Interviewer: The target is a 6-phosphogluconate dehydrogenase NADP-binding domain-containing protein from the Terrabacteria group: MQIGFIGIGVMGRPMSLHVLKAGHHVTIFARHPEKAEVQEVLNAGAKLAPSPRAVAIASDMVITMVPNSAQVEEVVSGPQGVLEGARKGLIIIDMSTIAPSNGWRRTRDI

The starting binder is a nanobody, numbered sequentially along its chain: QVQLVESGGGLVQPGGSLRLSCAASGFTISDQEVSWVRQAPGEGFEWVSSIRPDGSTRDGDSAKGRFTTSRDDAKNTLYLQMSNLQPEDTGVYYCATLVPIAPGVSRLSWGQGTQVTVSS

The predicted pose of the binder on its target:
């Protein structure tokens, strides 16, 4: 399976590493690819994409690990965003909604 | 079930105007961000504009100054008013949104699109 990550962060590092170990392909976009957690994932075999659009083109599903809903908007529905590389039925998992404004314990955000 | 149906496309001359509609069913159009995207022949998708639940809009470079995105909540319908159309605007126009299917999980949904052709 082709799995895309937009942002890595603390949670994205172990997720992406588990996916790679399971024999799936991982494509990532990160604003700061020099960060240690991003470099670890790349060294484990993930591919770096130049944009969220390129992640969407390469992936069956896309996971966003950005800090807030405004940044989710920008990576999904902006220039070089996910919508420019998506197909009908693309699954998007937004991990930011699992850690809502009053902490990470709110699991129902919609 | 969620449906989005785009309409209002057609053939226009350069400099002309069109108003596209996107009729939504199965969800309330003001509950999440909804976007216009377009695809020129033989090309990838281009994000055109988005409207947020609060009614504020975000416009791509191709839309600024020429296109206006709006929403009629009573009709559950999104609009794209296009003016000063040029041949580069030719393509299929789609409205798109992320439909929540579980906490934190969404599926991308869009309609069949409506064809806009700008030609002399």
């Amino acid at each position: 399976m082709q799995i895309g990550f937009i942002g890595i962060g603390v949670m994205g590092r172990p997720m992406s590493l588990h996916v790679l170990k399971a024999g799936h392909h991982v494509t990532i976009f990160a604003r700061h690819p020099e960060k240690a957690e991003v470099q670890e994932v790349l060294n484990a075999g993930a591919k770096l994409a130049p944009s969220p659009r390129a992640v969407a083109i390469a992936s069956d599903m896309v996971i966003t690990m950005v800090p807030n809903s405004a940044q989710v908007e920008e990576v999904v529905s902006g220039p070089q965003g996910v919508l420019e590389g998506a197909r009908k039925g693309l699954i998007i998992i937004d991990m930011s909604t699992i850690a809502p404004s009053n902490g990470w314990r709110r699991t129902r955000d919609i | 079930q969620v449906q989005l149906v785009e309409s209002g496309g057609g053939l226009v001359q350069p400099g002309g105007s069109l108003r596209l509609s996107c009729a939504a069913s199965g969800f309330t159009i003001s509950d999440q961000e909804v976007s216009w995207v377009r695809q020129a022949p033989g090309e990838g998708f281009e994000w055109v504009s988005s409207i947020r639940p609060d009614g504020s809009t975000r416009d791509g470079d191709s839309a600024k100054g020429r296109f206006t995105t709006s929403r009629d909540d009573a009709k559950n319908t999104l609009y794209l008013q296009m003016s000063n159309l040029q041949p580069e605007d030719t393509g299929v126009y789609y409205c798109a949104t992320l439909v929540p299917i579980a906490p934190g999980v969404s599926r991308l949904s869009w309609g069949q699109g409506t064809q806009v052709t700008v030609s002399s």

Where do they meet?

Designer: The binder's CDR3 pairs backbone to backbone with the target's strand from Gly89 to Asp94, with binder Leu108 against target Leu83 and Leu90. The CDR2 residues Arg52 and Arg58 reach target Glu73 and Ser77, while framework Trp47 and Trp110 rest on target Glu84 and Arg87, respectively. All structures and outcomes here come from computation, not experiment.

Interviewer: Each trial alters the incumbent, the best design so far. Is the S106W, R107W variant predicted to be the better binder?

Designer: No, predicted far worse. Binder Ser106 makes a backbone hydrogen bond with target Ile92, and Arg107 lies against target Gly89 and Ile91. With two tryptophans, the binder has no reliable modelled placement. Their combined bulk may obstruct strand pairing.

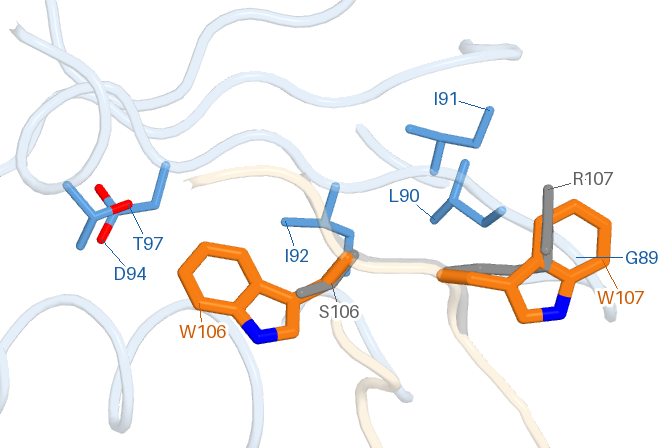
S106W and R107W near target Gly89 to Ile92, with old side chains gray, new ones orange and target residues blue. Throughout, dashed lines are the polar contacts of just the one model drawn; the text follows the consensus of the predictions, so the two can differ.

Interviewer: Do P103R and L108F hurt or help?

Designer: They help predicted binding, and both enter the incumbent. Binder Pro103 has no stable contact, whereas arginine grazes target Thr97 and Ile98. Phe108 keeps the backbone bonds to target Gly89 and Leu90 and packs against Leu83 and Ala86. The ring plausibly suits that hydrophobic patch, though either substitution could supply the gain.

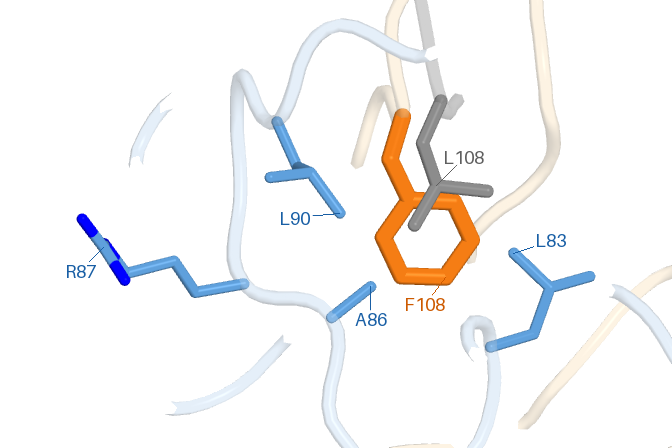
L108F beside target Leu83, Ala86, Arg87 and Leu90.

Interviewer: Characterise the effect of S106A with F108I.

Designer: Unfavourable: predicted binding suffers. Binder Ala106 retains the backbone bond to target Ile92. Ile108 keeps target Leu83 and trades Ala86 for Leu90 and Ile92. These contacts offer no clear explanation for the decline.

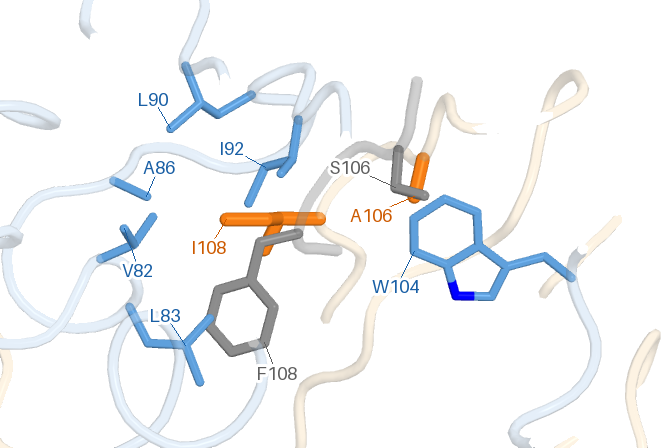
F108I and S106A near target Leu83, Leu90 and Ile92.

Interviewer: Is the R107Y, F108Y variant predicted to bind more strongly?

Designer: No, it appears to bind far more weakly. Binder Tyr107 leaves target Gly89 and Ile91, only brushing Ile92 and Ile93. The binder shifts: position 108 now bonds to the backbone of target Ile92, and Ser106 to that of Asp94. The strand pairing seems to slip out of register.

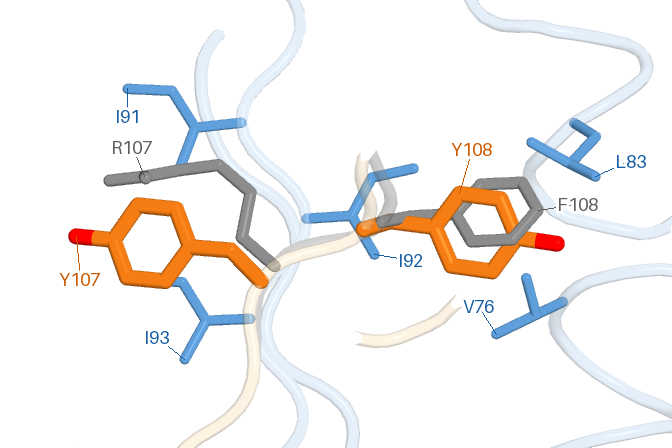
F108Y and R107Y near target Val76, Leu83 and Ile92.

Interviewer: How do R52Y and R58M look?

Designer: Poor; predicted binding deteriorates sharply. In the incumbent, binder Arg52 hydrogen-bonds to the backbone of target Ser77, and Arg58 rests on Pro79. Tyr52 leans on target Glu73 instead, and Met58 finds no lasting partner. Removing two positive charges near target glutamates may add to the cost.

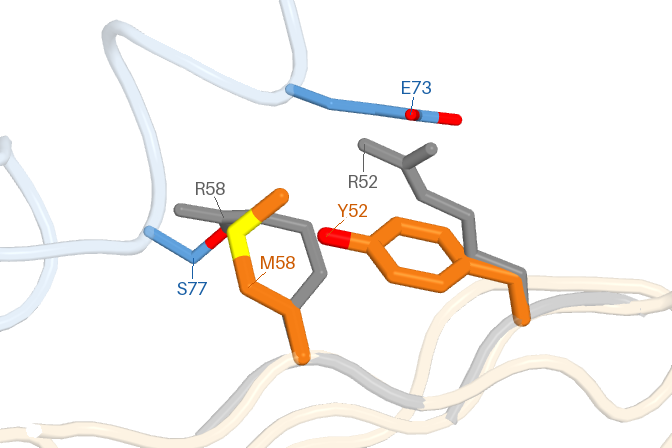
R58M and R52Y with target Glu73 and Ser77.

Interviewer: Do R52I and L98I reduce affinity?

Designer: Yes, predicted affinity falls greatly. Isoleucine at binder position 52 cannot donate the side-chain hydrogen bond to target Ser77, and branching at CDR3 position 98 might disturb leucine's fit against target Leu83 and Ile92. No dependable pose emerges to test either idea.

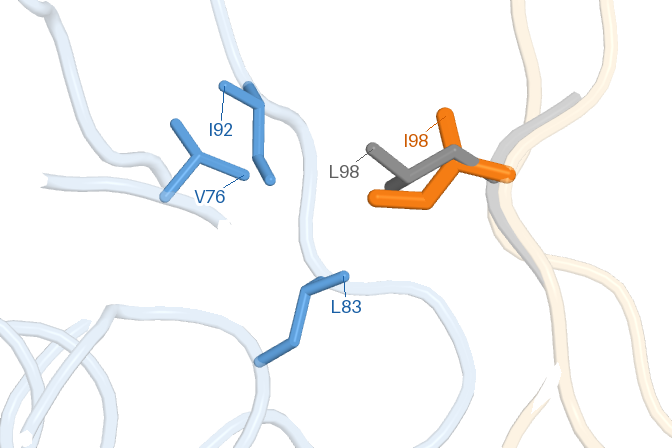
L98I laid onto the incumbent's pose, near target Val76, Leu83 and Ile92.

Interviewer: Would L98Y with R103G make the better binder?

Designer: No, predicted comparable, so the incumbent stays. Binder Tyr98 moves from target Leu83 and Ile92 to Val72 and Asp94, while position 103 remains peripheral. In the shifted pose, binder Gly104 loses its bond to target Asp94, but framework Phe45 gains target Leu83 and Ala86. Gains and losses may cancel.

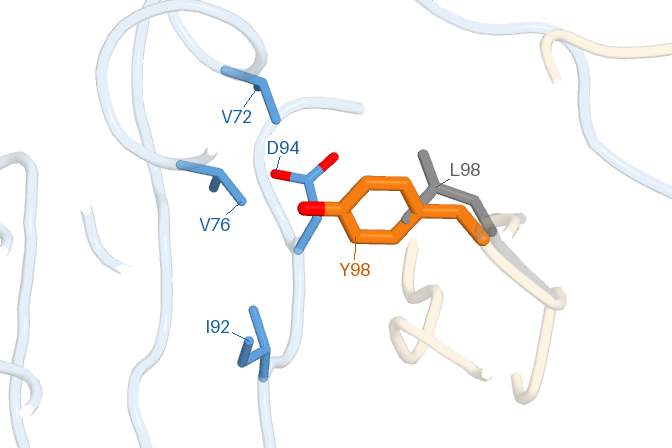
L98Y among target Val72, Val76, Ile92 and Asp94.

Interviewer: Say whether R58T with F108L hurts or helps.

Designer: It hurts predicted binding badly. Binder Thr58 loses target Pro79. Leu108 keeps its backbone bonds and target Leu83 but gives up Ala86. Leucine is the starting residue there, so the size of the drop casts suspicion on losing Arg58.

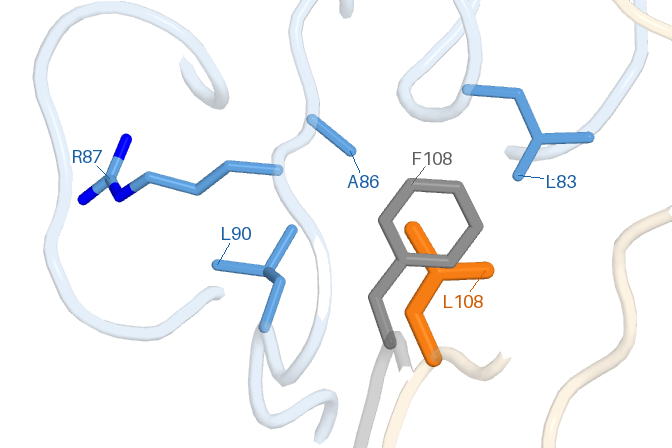
F108L beside target Leu83, Ala86, Arg87 and Leu90.

Interviewer: What is the effect of R58G with L98S?

Designer: Strongly unfavourable in the prediction. Binder Gly58 no longer reaches target Pro79, and Ser98 loses target Leu83 and Ile92. Both smaller residues give up packing without finding new partners, and their separate costs are unknown.

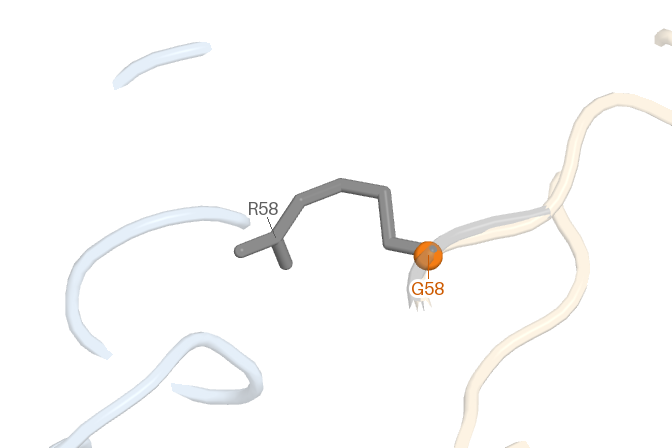
R58G, with no target residue near enough to draw.

Interviewer: Is R58P with F108W expected to bind more strongly?

Designer: No, much more weakly. Binder Pro58 loses target Pro79. Trp108 adds target Val76 to Leu83 and Ala86, but forfeits the backbone bonds to Gly89 and Leu90. Extra hydrophobic surface apparently cannot offset those losses together.

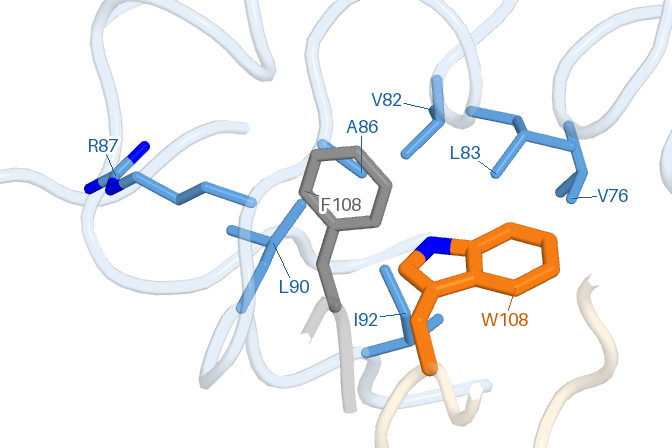
F108W among target Val76, Leu83, Ala86 and Leu90.

Interviewer: How do L98F and F108I look?

Designer: Unremarkable, with predicted binding about unchanged, and neither is kept. Binder Phe98 holds target Leu83 and Ile92 and adds Val76. Ile108 packs against target Leu83 and Leu90 but loses the bond to Gly89. A ring at 98 may compensate for the one removed at 108, since both face the same patch.

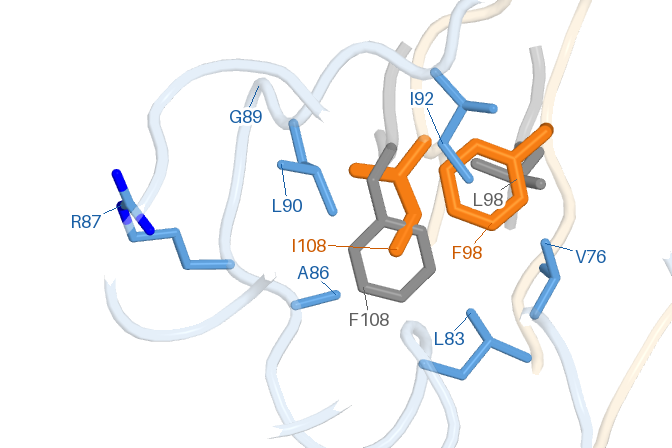
F108I and L98F around target Val76, Leu83, Leu90 and Ile92.

Interviewer: Do L98V and R103I reduce affinity?

Designer: Yes, they reduce it in the model. Binder Val98 keeps target Leu83 but falls short of Ile92. Ile103 skims target Thr97 and Ile98, just as arginine does. The lost packing, with nothing replacing it, is a possible cause.

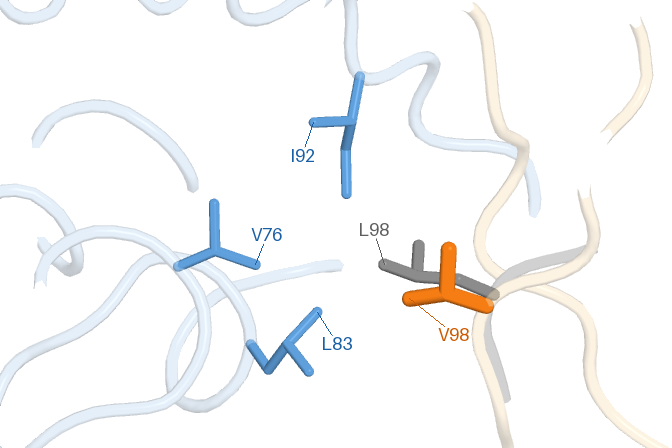
L98V near target Val76, Leu83 and Ile92.

Interviewer: Is the S106V, F108V variant predicted to be better?

Designer: No, far worse. Both binder valines preserve the backbone bonds. Val106 adds packing on target Ile92, and Val108 touches target Leu83, Ala86 and Leu90. Binder Leu98 loses target Ile92, but the contacts hardly account for so large a fall.

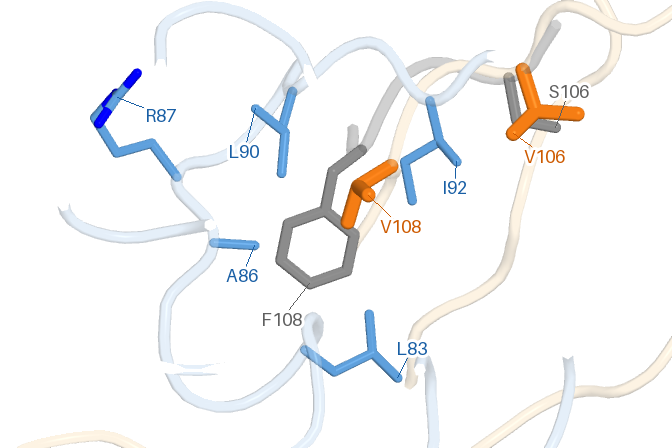
F108V and S106V near target Leu83, Ala86, Leu90 and Ile92.

Interviewer: Do R52I and F108S hurt or help?

Designer: They hurt predicted binding. Binder Ile52 loses the bond to target Ser77 and scarcely meets Glu73. Ser108 exchanges hydrophobic packing for hydrogen bonds to the backbone of target Arg87, Gly89 and Leu90. Those polar contacts apparently do not repay the combined losses.

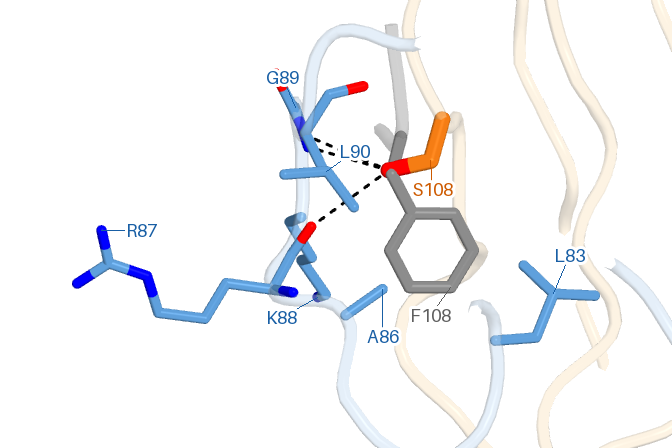
F108S beside target Leu83 and Ala86 to Leu90.

Interviewer: Characterise G104N with R107I.

Designer: Unfavourable: modelled binding suffers. Binder Asn104 loses glycine's backbone bond to target Asp94, and Ile107 makes only glancing contact with target Ile91 and Ile92. The pose shifts, separating binder Trp47 from target Glu84. Glycine may permit a backbone shape that this end of the pairing needs.

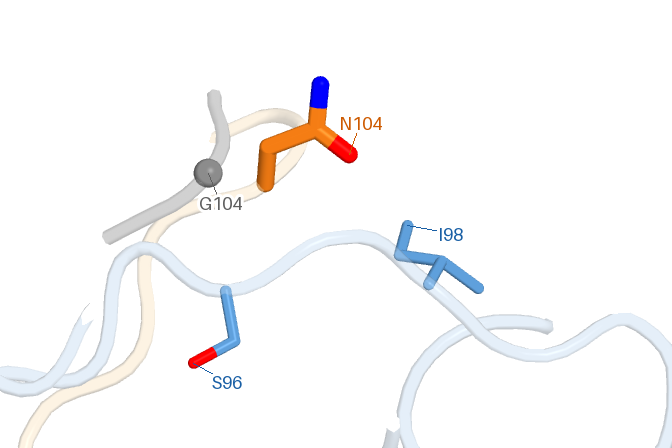
G104N near target Ser96 and Ile98.

Interviewer: Is the G104D, R107K variant predicted to bind more strongly?

Designer: No, it appears weaker. Binder Asp104 hydrogen-bonds to target Thr97 and packs against Ile98, but the bond to Asp94 again disappears. Lys107 keeps the positive charge yet moves from target Gly89 and Ile91 to Ile93, suggesting that charge alone does not preserve the fit.

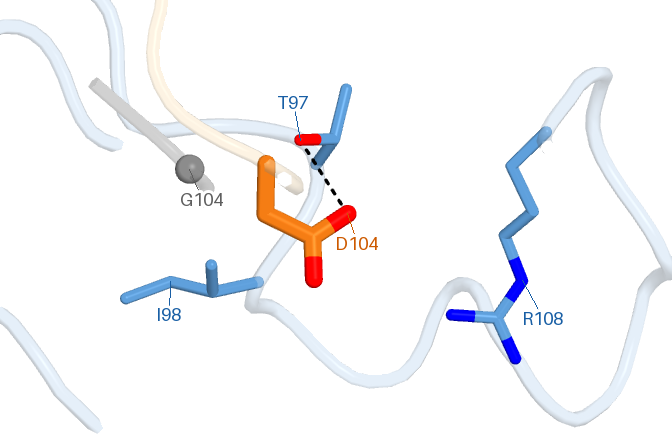
G104D near target Thr97, Ile98 and Arg108.

Interviewer: How do L98S and S106Y look?

Designer: Promising: predicted binding improves, and both join the incumbent. Binder Tyr106 keeps the backbone bond to target Ile92 and packs against Ile92, Trp104 and Arg105. Ser98 leaves target Leu83 and Ile92 for Trp104, and its backbone bonds to target Arg105. In CDR1, binder Asp31 and Gln32 now engage target Arg106 and Arg105, respectively. Serine may make room for the tyrosine and this target loop. L98S accompanies a large loss when paired with R58G, so its value probably depends on context.

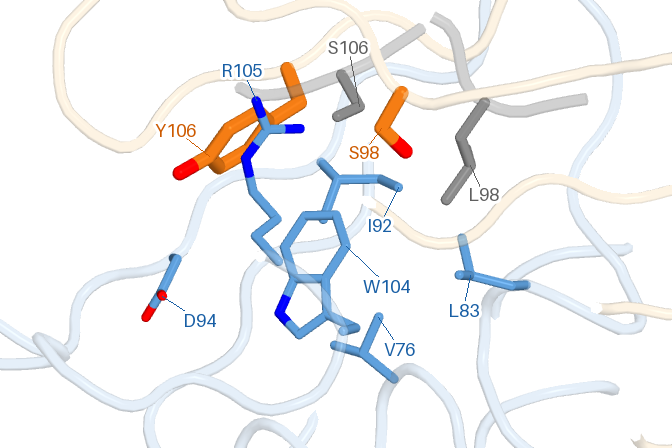
S106Y and L98S near target Ile92, Trp104 and Arg105.

Interviewer: Do R52Q and R58Y reduce affinity?

Designer: Yes, predicted affinity drops steeply. In this incumbent, binder Arg52 bonds to target Ser77, while Arg58 lies on Pro79 and forms a salt bridge with Glu84. Neutral replacements cannot make that bridge, which may contribute, but the variant has no trustworthy pose to inspect.

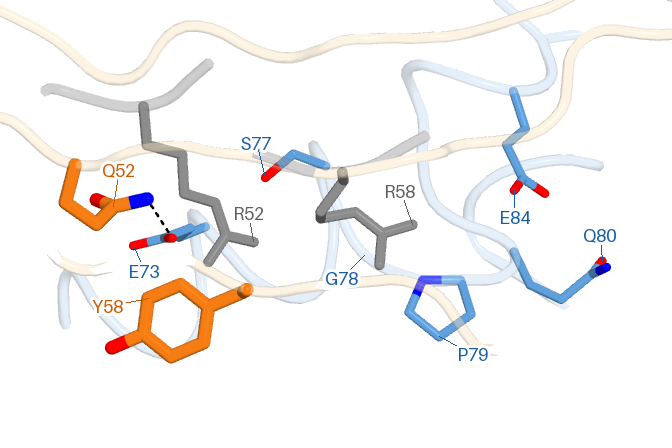
R52Q and R58Y near target Ser77, Pro79 and Glu84.

Interviewer: Is the D31F, P100G variant predicted to be the better binder?

Designer: No, predicted comparable, and the incumbent stands. Binder Phe31 loses aspartate's salt bridge and backbone bond with target Arg106. Gly100 loses proline's faint touch on target Arg105, and binder Gln32 and Pro53 also shed contacts with that loop. The contacts do not explain why this costs so little.

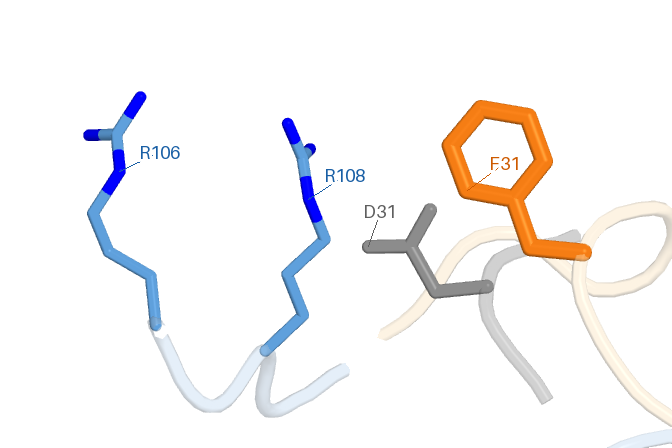
D31F near target Arg106 and Arg108.

Interviewer: Which design is best overall?

Designer: The one carrying L98S, P103R, S106Y and L108F. It is predicted to bind better than the start, with a confidently modelled interface: QVQLVESGGGLVQPGGSLRLSCAASGFTISDQEVSWVRQAPGEGFEWVSSIRPDGSTRDGDSAKGRFTTSRDDAKNTLYLQMSNLQPEDTGVYYCATSVPIARGVYRFSWGQGTQVTVSS

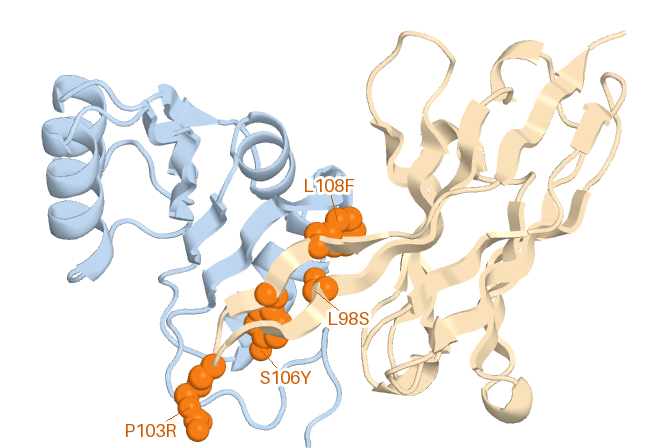
The final complex, with target pale blue, binder pale orange and substituted side chains as orange spheres.

Interviewer: What does this target want from a binder?

Designer: The predictions favour a CDR3 that pairs in register with target Gly89 to Asp94, keeping binder Gly104 and Arg107. They favour phenylalanine at binder position 108 against target Leu83 and Ala86, and Tyr106 together with small Ser98 against target Trp104 and Arg105. In CDR2, they favour Arg52 bonding to target Ser77 and Arg58 reaching Pro79 and Glu84. Binder positions 31, 100 and 103 look less demanding.

They disfavour replacing either CDR2 arginine, adding a side chain at 104, placing tryptophans at both 106 and 107, and gaining packing at 108 at the expense of its backbone bonds to Gly89 and Leu90 of the target. Every trial pairs two substitutions, so each single-position preference remains an inference.